Engineer: What surface does this antibody Fv cover on its target, the bacterial outer membrane protein assembly factor BamB?

Target sequence: MKLFRMMFLGLFFSTALITQVSAAPIEDYDFQQERMKLTPDSVMVISTFDSEDHVTAYTYAGVRLWNAPFHAKILSWQIAGDFVFIFSKDRKGTKTYITCLNRHTGAPIWQKP

Starting antibody: VH: EVQLVQSGAEVKKPGSSVKVSCKASGGTSDNNSISWVRQAPGQGLEWMGGIYAINGTTNYAQKFQGRVTITADESTSTAYMELSSLRSEDTAVYYCARRLFDEEDGGWYFDSWGQGTLVTVSS VL: NFMLTQPHSVSESPGKTVTISCTRSSGSSGKLNIYWYQQRPGSAPTTVIYRGNERPSGVPDRFSGSIDSSSNSASLTISGLKTEDEADYYCQSYKLRTDKWVFGGGTKLTVL

Co-folded model of the target and the binder:
């Protein structure tokens, strides 16, 4: 935990995490698990802006690699090797989908109901 | 199995643009991710770019970036490739091909090809 | 970024076996994915091998493929060679890290 937070001092989230260090046991960890995931060479973040969920990849230096907007609510996600799997619910909330993205480029590979 | 039917041959002058169509039948809209591949006379196959059916995202070979525009109309199951600022070296047969993802290898391949569209650029 | 190298031409007699190589340039990393296409004169390409050694419906079982990860290469093998196999053959790979496709330069197969 402490080494992990030191590694992210250069990231925009690190400033907020630094202010939480003294008071932040398991609850801060839940935010990182749900909205931020690491790969050997990138940081991937789910964010909501402009009323859309986005999956965005950055280098560890904070350079944006790609951004994938979803016209849907992202419910959960998992990174596996060269792929990102996004479980989402459509705008009406009536259908769910799994979308597979290329982890390196954000390109959509397949989507299944 | 999908079948791809392309628009007919075209003769163009240098500096103009060409737009080739590729209509898919027998597939679904989520299976009609299309690449464009060209072949100059006596030469090999050259990938130009493509479009993903899922969300209309495009990707282009660096050589064609800025000159090629690939679009799709889901309602007609038709993809289009437009190449601008034509030169004599753009004389080629232009193919569309459906690309499928290979989950075992993590690659993409072409499972169906259009018949090709000859574009001749001459003054 | 990488290139795919194929021999320019190969030839063999009917009934014999021919092997066409496809080599990814050195310094490349990642899983090797290679797909094979046949193009007869005046015709569009057709897919003959995918997933290393799988054939689409209608492709004879005398066509086979292999991947050799240690030598960074793939091979298309055609046994029982027939005159209708005379064509150009292309290997193709997908560059996962850049989301781009690449073809080899092509191999002209002559059946004499």
């Amino acid at each position: 935990m402490k080494l992990f937070r030191m590694m992210f001092l250069g990231l925009f989230f690190s400033t907020a995490l630094i202010t939480q260090v003294s008071a932040a046991p398991i609850e801060d960890y839940d935010f990182q698990q749900e909205r931020m995931k690491l790969t050997p060479d990138s940081v991937m973040v789910i964010s909501t802006f402009d009323s859309e969920d986005h999956v965005t990849a950055y280098t560890y230096a904070g350079v944006r690699l790609w951004n994938a907007p979803f016209h849907a609510k992202i419910l959960s996600w998992q990174i596996a090797g060269d792929f990102v799997f996004i479980f989402s619910k459509d705008r009406k909330g009536t259908k769910t989908y799994i979308t597979c993205l290329n982890r390196h480029t954000g390109a959509p590979i397949w989507q299944k109901p | 199995e999908v079948q791809l039917v392309q628009s007919g041959a075209e003769v163009k002058k240098p500096g103009s643009s060409v737009k080739v169509s590729c209509k898919a039948s027998g597939g679904t809209s989520d299976n009609n991710s299309i690449s464009w591949v060209r072949q100059a006379p006596g030469q090999g196959l050259e990938w130009m770019g493509g479009i993903y059916a899922i969300n209309g995202t495009t990707n282009y070979a660096q050589k064609f970036q800025g000159r090629v525009t690939i679009t799709a109309d889901e309602s007609t199951s038709t993809a289009y490739m437009e190449l601008s600022s034509l030169r004599s070296e753009d004389t080629a047969v232009y193919y569309c091909a459906r690309r499928l993802f290979d989950e075992e290898d993590g690659g993409w391949y072409f499972d169906s090809w259009g018949q090709g569209t000859l574009v001749t650029v001459s003054s | 970024n990488f290139m795919l190298t194929q021999p320019h031409s190969v030839s063999e007699s009917p009934g014999k076996t021919v092997t066409i190589s496809c080599t990814r340039s050195s310094g490349s990393s990642g899983k090797l994915n290679i797909y094979w296409y046949q193009q007869r004169p005046g015709s569009a390409p057709t897919t003959v091998i995918y997933r290393g050694n799988e054939r689409p419906s209608g492709v004879p079982d005398r066509f086979s493929g292999s991947i050799d990860s240690s030598s960074n290469s793939a091979s298309l093998t055609i046994s029982g060679l027939k005159t209708e196999d005379e064509a150009d053959y292309y290997c193709q790979s997908y560059k996962l890290r850049t989301d781009k496709w690449v073809f080899g330069g092509g191999t002209k197969l002559t059946v004499l």

Analyst: It covers strands and loops near the end of the target sequence, chiefly Asn102 through Lys112, plus Asp82 and Phe83. Numbering runs sequentially along each chain, without an antibody numbering scheme. Binder residues are marked heavy-chain or light-chain. No experiments stand behind these structures or binding outcomes; all are predictions.

Engineer: Each round changes the best design so far, the parent sequence. Would light-chain R97S be expected to raise or lower binding?

Analyst: Lower it, most likely, and by a lot. Light-chain Arg97, in CDR-L3, rests against target His104. With serine, no reliable placement emerges, so the contacts cannot settle the cause. Serine may simply be too short to reach that loop. Arginine stays.

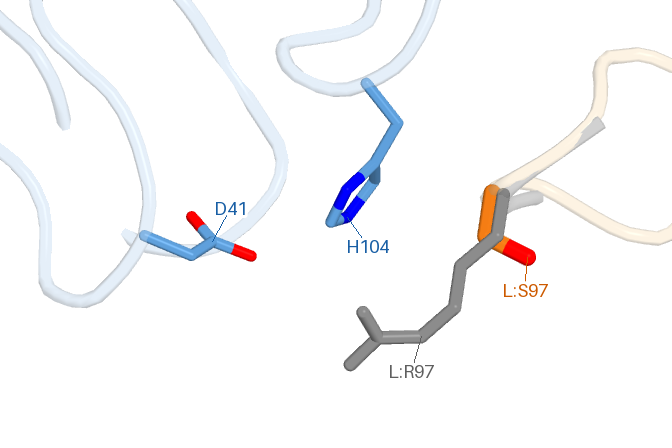
Light-chain R97S near target Asp41 and His104, with the old side chain gray, the new one orange and target residues blue. In every panel, a dashed line is a polar contact in that particular model; the text counts only contacts that most of the models share.

Engineer: True or false: light-chain L96R, next door, would boost affinity.

Analyst: False; predicted affinity goes down. Light-chain Leu96 touches target Asp82 and His104, and its backbone hydrogen-bonds to target Asn102. Arginine keeps that bond, leaves His104 and forms a salt bridge with Asp82. Perhaps the ion pair does not repay the cost of drawing a charged group out of water. The parent sequence stands.

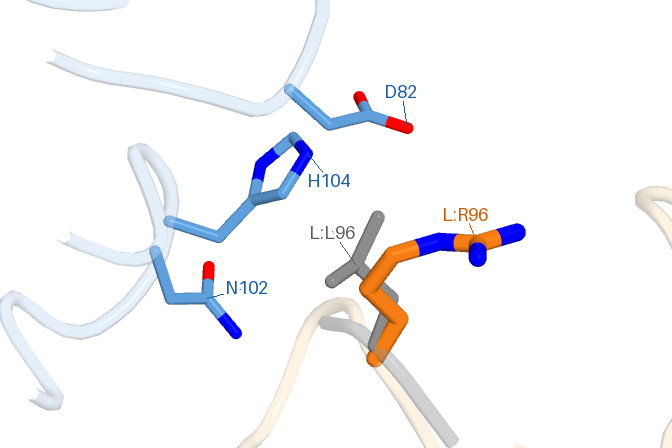
Light-chain L96R with target Asp82, Asn102 and His104.

Engineer: Would one expect heavy-chain N55E to bind less well than the parent sequence?

Analyst: Yes, much weaker binding is predicted. Heavy-chain Asn55, in CDR-H2, lies against target Pro108. The variant's pose is too uncertain to interpret, though a longer, charged side chain plausibly sits badly beside a nonpolar proline ring. Asparagine is retained.

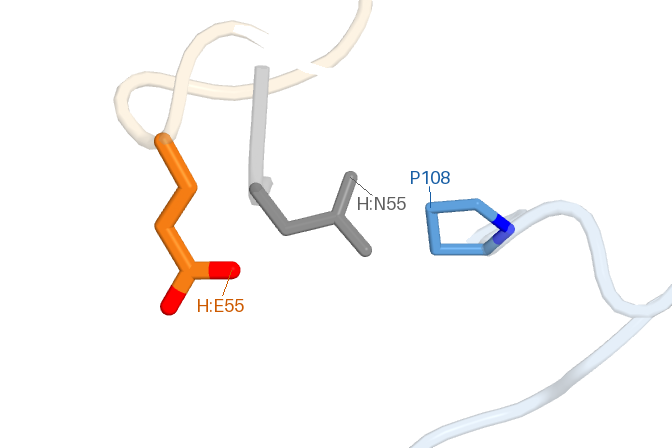
Heavy-chain N55E, laid onto the parent's pose, beside target Pro108.

Engineer: Is heavy-chain F101I a favourable mutation for binding?

Analyst: No, it is predicted to be unfavourable. Heavy-chain Phe101, in CDR-H3, nestles against target Phe83, Ile109 and Trp110. Isoleucine holds no lasting contact with the target. Both side chains are hydrophobic, which suggests that this patch also needs the ring's reach and broad face. Phenylalanine stays.

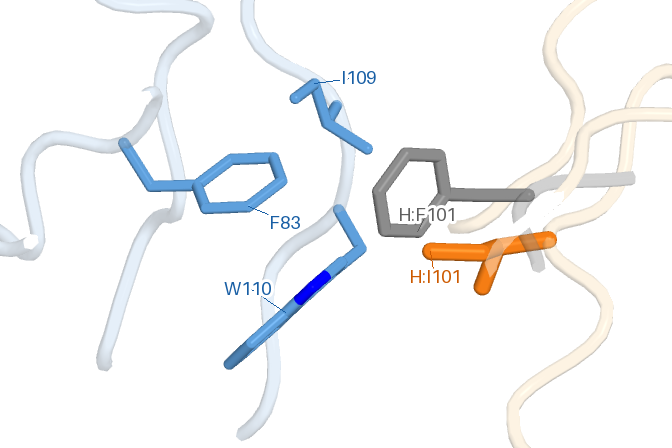
Heavy-chain F101I with target Phe83, Ile109 and Trp110.

Engineer: Would light-chain L96M be expected to raise or lower binding?

Analyst: Raise it, most likely. Methionine preserves leucine's contact with target Asp82 and the backbone hydrogen bond to target Asn102, while trading target His104 for Phe83. Its flexible, uncharged side chain may settle against that aromatic ring without the cost of burying a charge like arginine's. The mutation joins the parent sequence.

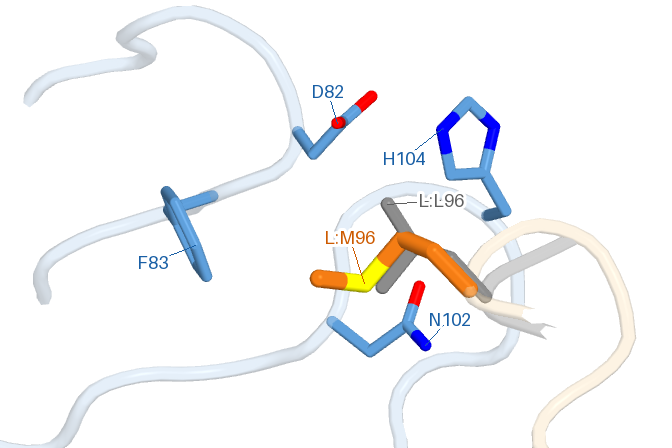
Light-chain L96M with target Asp82, Phe83, Asn102 and His104.

Engineer: True or false: light-chain D99N would increase affinity.

Analyst: False; computed affinity falls. Light-chain Asp99, in CDR-L3, touches target Thr105, and so does asparagine, leaving the drop unexplained by contacts. The two are similar in shape, so the negative charge may matter. Aspartate is kept.

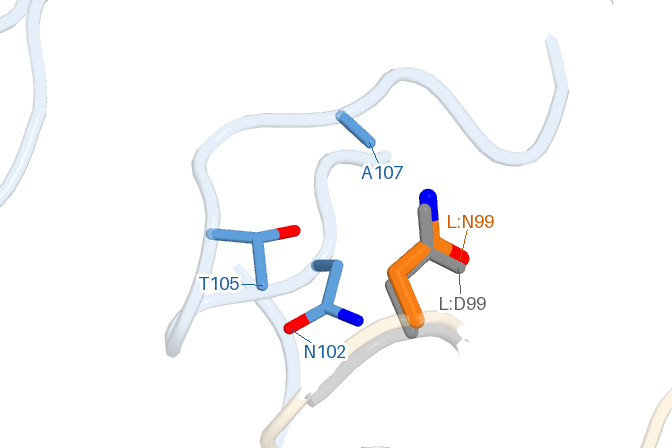
Light-chain D99N with target Asn102, Thr105 and Ala107.

Engineer: Would heavy-chain F101E be expected to bind less well than the parent sequence?

Analyst: Yes, far weaker binding is expected. In the current parent, heavy-chain Phe101 meets target Phe83 and Ile109. Glutamate gives these up and touches target Trp110, while light-chain Asp99 picks up target Ala107. A carboxylate probably suits this oily patch poorly, adding a charge penalty to the loss of the ring. The mutation is dropped.

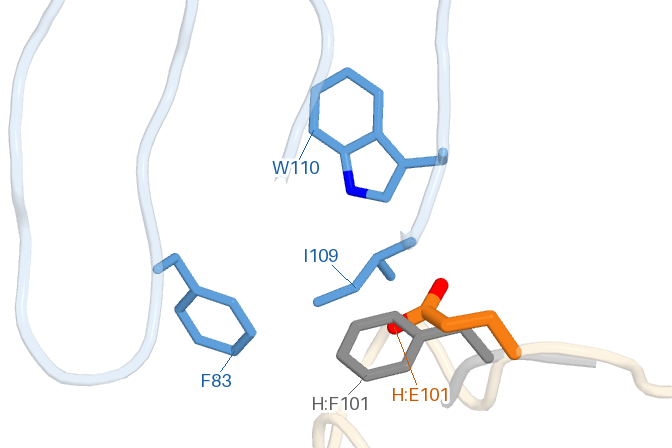
Heavy-chain F101E with target Phe83, Ile109 and Trp110.

Engineer: Could you say whether heavy-chain W108F is favourable?

Analyst: Yes, the prediction is favourable. Heavy-chain Trp108, in CDR-H3, leans on target Ile109, and phenylalanine does the same. Elsewhere, light-chain Arg97 no longer sits close to the similarly charged target Arg103. The smaller ring may fit more comfortably, or reduced repulsion may help, but neither explanation is certain. The parent sequence now carries this mutation alongside light-chain L96M.

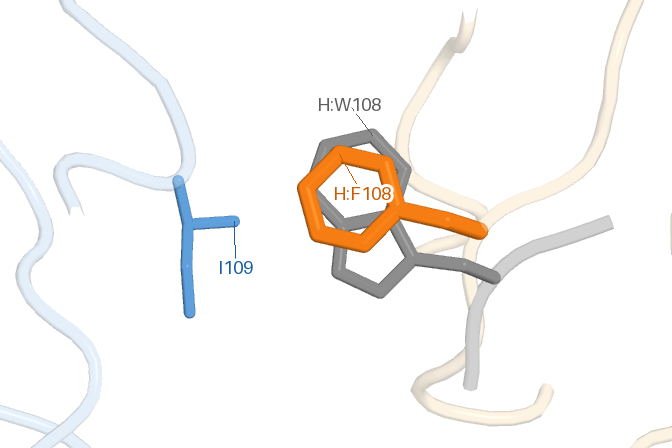
Heavy-chain W108F beside target Ile109.

Engineer: Relative to that parent, should light-chain Y94I raise or lower binding?

Analyst: It is expected to lower it sharply. Light-chain Tyr94, in CDR-L3, hydrogen-bonds to target Asn102. Isoleucine has neither the length nor the hydroxyl, and makes no persistent target contact. A new salt bridge between light-chain Arg97 and target Asp41 does not rescue the variant, suggesting that tyrosine is an important anchor. It stays.

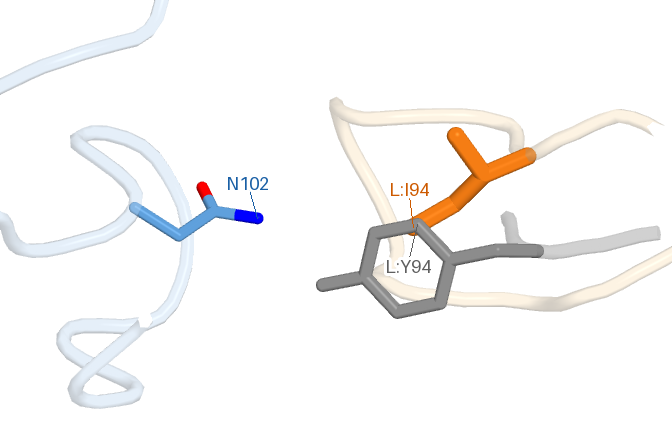
Light-chain Y94I beside target Asn102.

Engineer: True or false: heavy-chain T57F would boost affinity.

Analyst: True, modelled affinity goes up. Heavy-chain Thr57, in CDR-H2, touches target Pro108, whereas phenylalanine covers target Ala107 as well. Aromatic faces often pair well with proline rings, and the wider nonpolar coverage probably helps here. This mutation is carried forward.

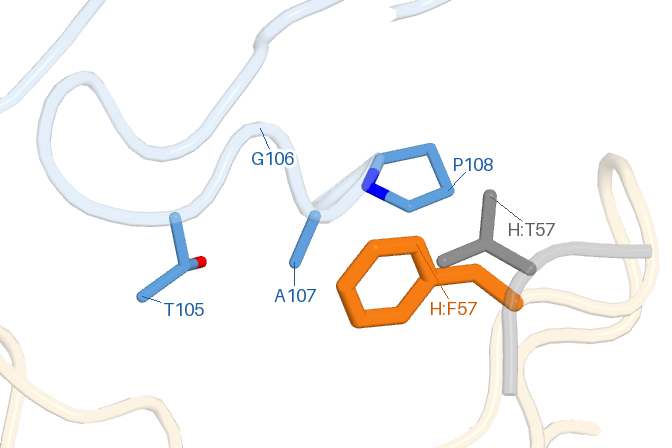
Heavy-chain T57F with target Thr105, Gly106, Ala107 and Pro108.

Engineer: Would one expect the heavy-chain E103T variant to bind less well?

Analyst: Yes, weaker binding is predicted. Heavy-chain Glu103, in CDR-H3, forms a salt bridge with target Lys112. Short, neutral threonine has no stable contact, and heavy-chain Phe101 also loses touch with target Trp110. The ion pair may therefore help position the binder's loop as well as attract the target. Glutamate remains.

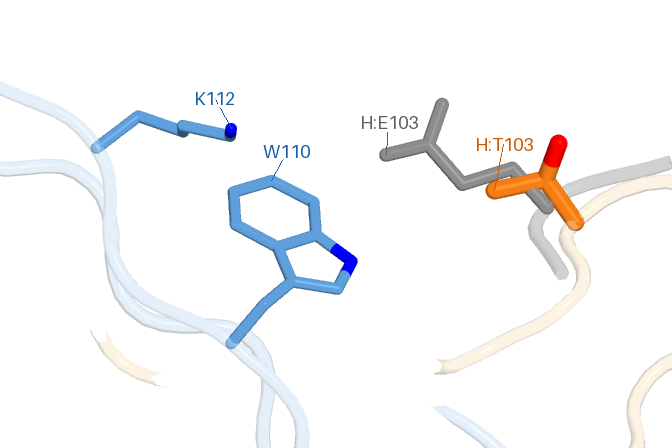
Heavy-chain E103T with target Trp110 and Lys112.

Engineer: Does heavy-chain F108V count as a favourable change?

Analyst: No, it is computed to be unfavourable. Heavy-chain Phe108 sits against target Ile109, which valine only grazes. The salt bridge from heavy-chain Glu103 to target Lys112 disappears too. Although phenylalanine improves on the larger tryptophan, valine seems too small to fill the space. The parent sequence is unchanged.

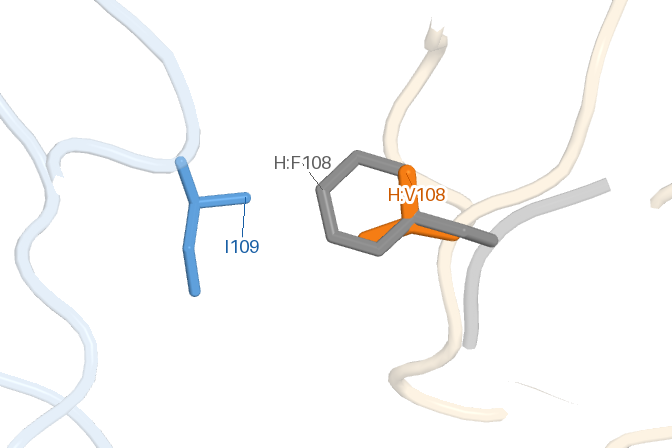
Heavy-chain F108V beside target Ile109.

Engineer: Would heavy-chain F57I be expected to strengthen or weaken binding?

Analyst: Weaken it greatly, according to the prediction. Heavy-chain Phe57 spans target Ala107 and Pro108, but isoleucine reaches only Pro108, as threonine does. Both of those side chains branch near the backbone and apparently cannot stand in for a flat ring across this loop. Phenylalanine is retained.

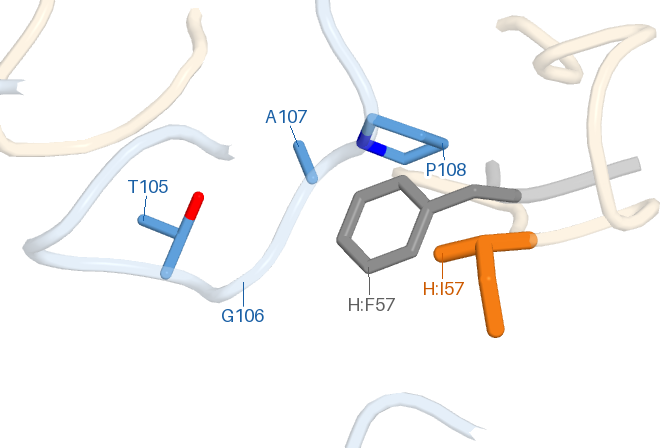
Heavy-chain F57I with target Thr105, Gly106, Ala107 and Pro108.

Engineer: True or false: light-chain R97K would increase affinity.

Analyst: False; predicted affinity stays about level. In this parent, light-chain Arg97 contacts target His104 and is again near the positive target Arg103. Lysine keeps the His104 contact and avoids that close approach, with no clear benefit. Together with the serine result, this suggests that a long side chain reaching His104 matters more than the nearby like charge. Arginine stays.

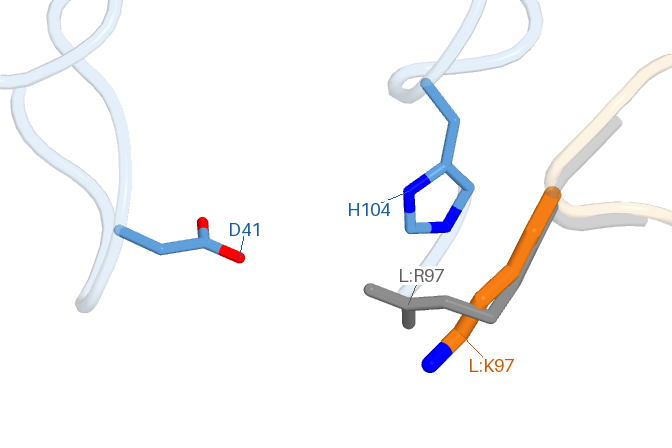
Light-chain R97K with target Asp41 and His104.

Engineer: Which design comes out best overall?

Analyst: The one combining light-chain L96M with heavy-chain W108F and T57F. It is predicted to bind far better than the starting antibody, and its interface is modelled with confidence.

Final sequence: VH: EVQLVQSGAEVKKPGSSVKVSCKASGGTSDNNSISWVRQAPGQGLEWMGGIYAINGFTNYAQKFQGRVTITADESTSTAYMELSSLRSEDTAVYYCARRLFDEEDGGFYFDSWGQGTLVTVSS VL: NFMLTQPHSVSESPGKTVTISCTRSSGSSGKLNIYWYQQRPGSAPTTVIYRGNERPSGVPDRFSGSIDSSSNSASLTISGLKTEDEADYYCQSYKMRTDKWVFGGGTKLTVL

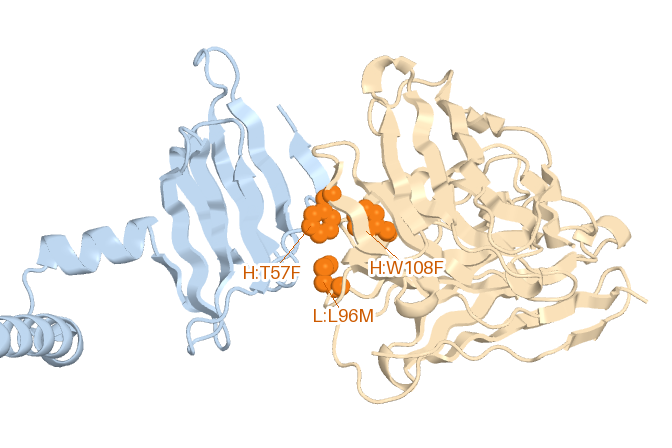
The whole final complex, with the target pale blue, the binder pale orange and side chains that differ from the start as orange spheres.

Engineer: What does this target want from a binder?

Analyst: The predictions favour aromatic rings over its nonpolar surface: heavy-chain Phe101 against target Phe83, Ile109 and Trp110, heavy-chain Phe108 against target Ile109, and heavy-chain Phe57 across target Ala107 and Pro108. Heavy-chain Tyr52 and Ile54 also border that proline, although no mutation tests them.

Around those rings, they favour light-chain Tyr94 hydrogen-bonding to target Asn102, heavy-chain Glu103 pairing with target Lys112, and flexible light-chain Met96 reaching target Phe83. Light-chain position 97 accepts arginine or lysine, while light-chain position 99 prefers aspartate to asparagine.

They argue against replacing the tested rings with branched aliphatic side chains, placing glutamate at heavy-chain positions 55 or 101, or shortening light-chain position 97 to serine. A new salt bridge is not enough by itself either: arginine at light-chain position 96 makes one, yet uncharged methionine gives the better predicted binding.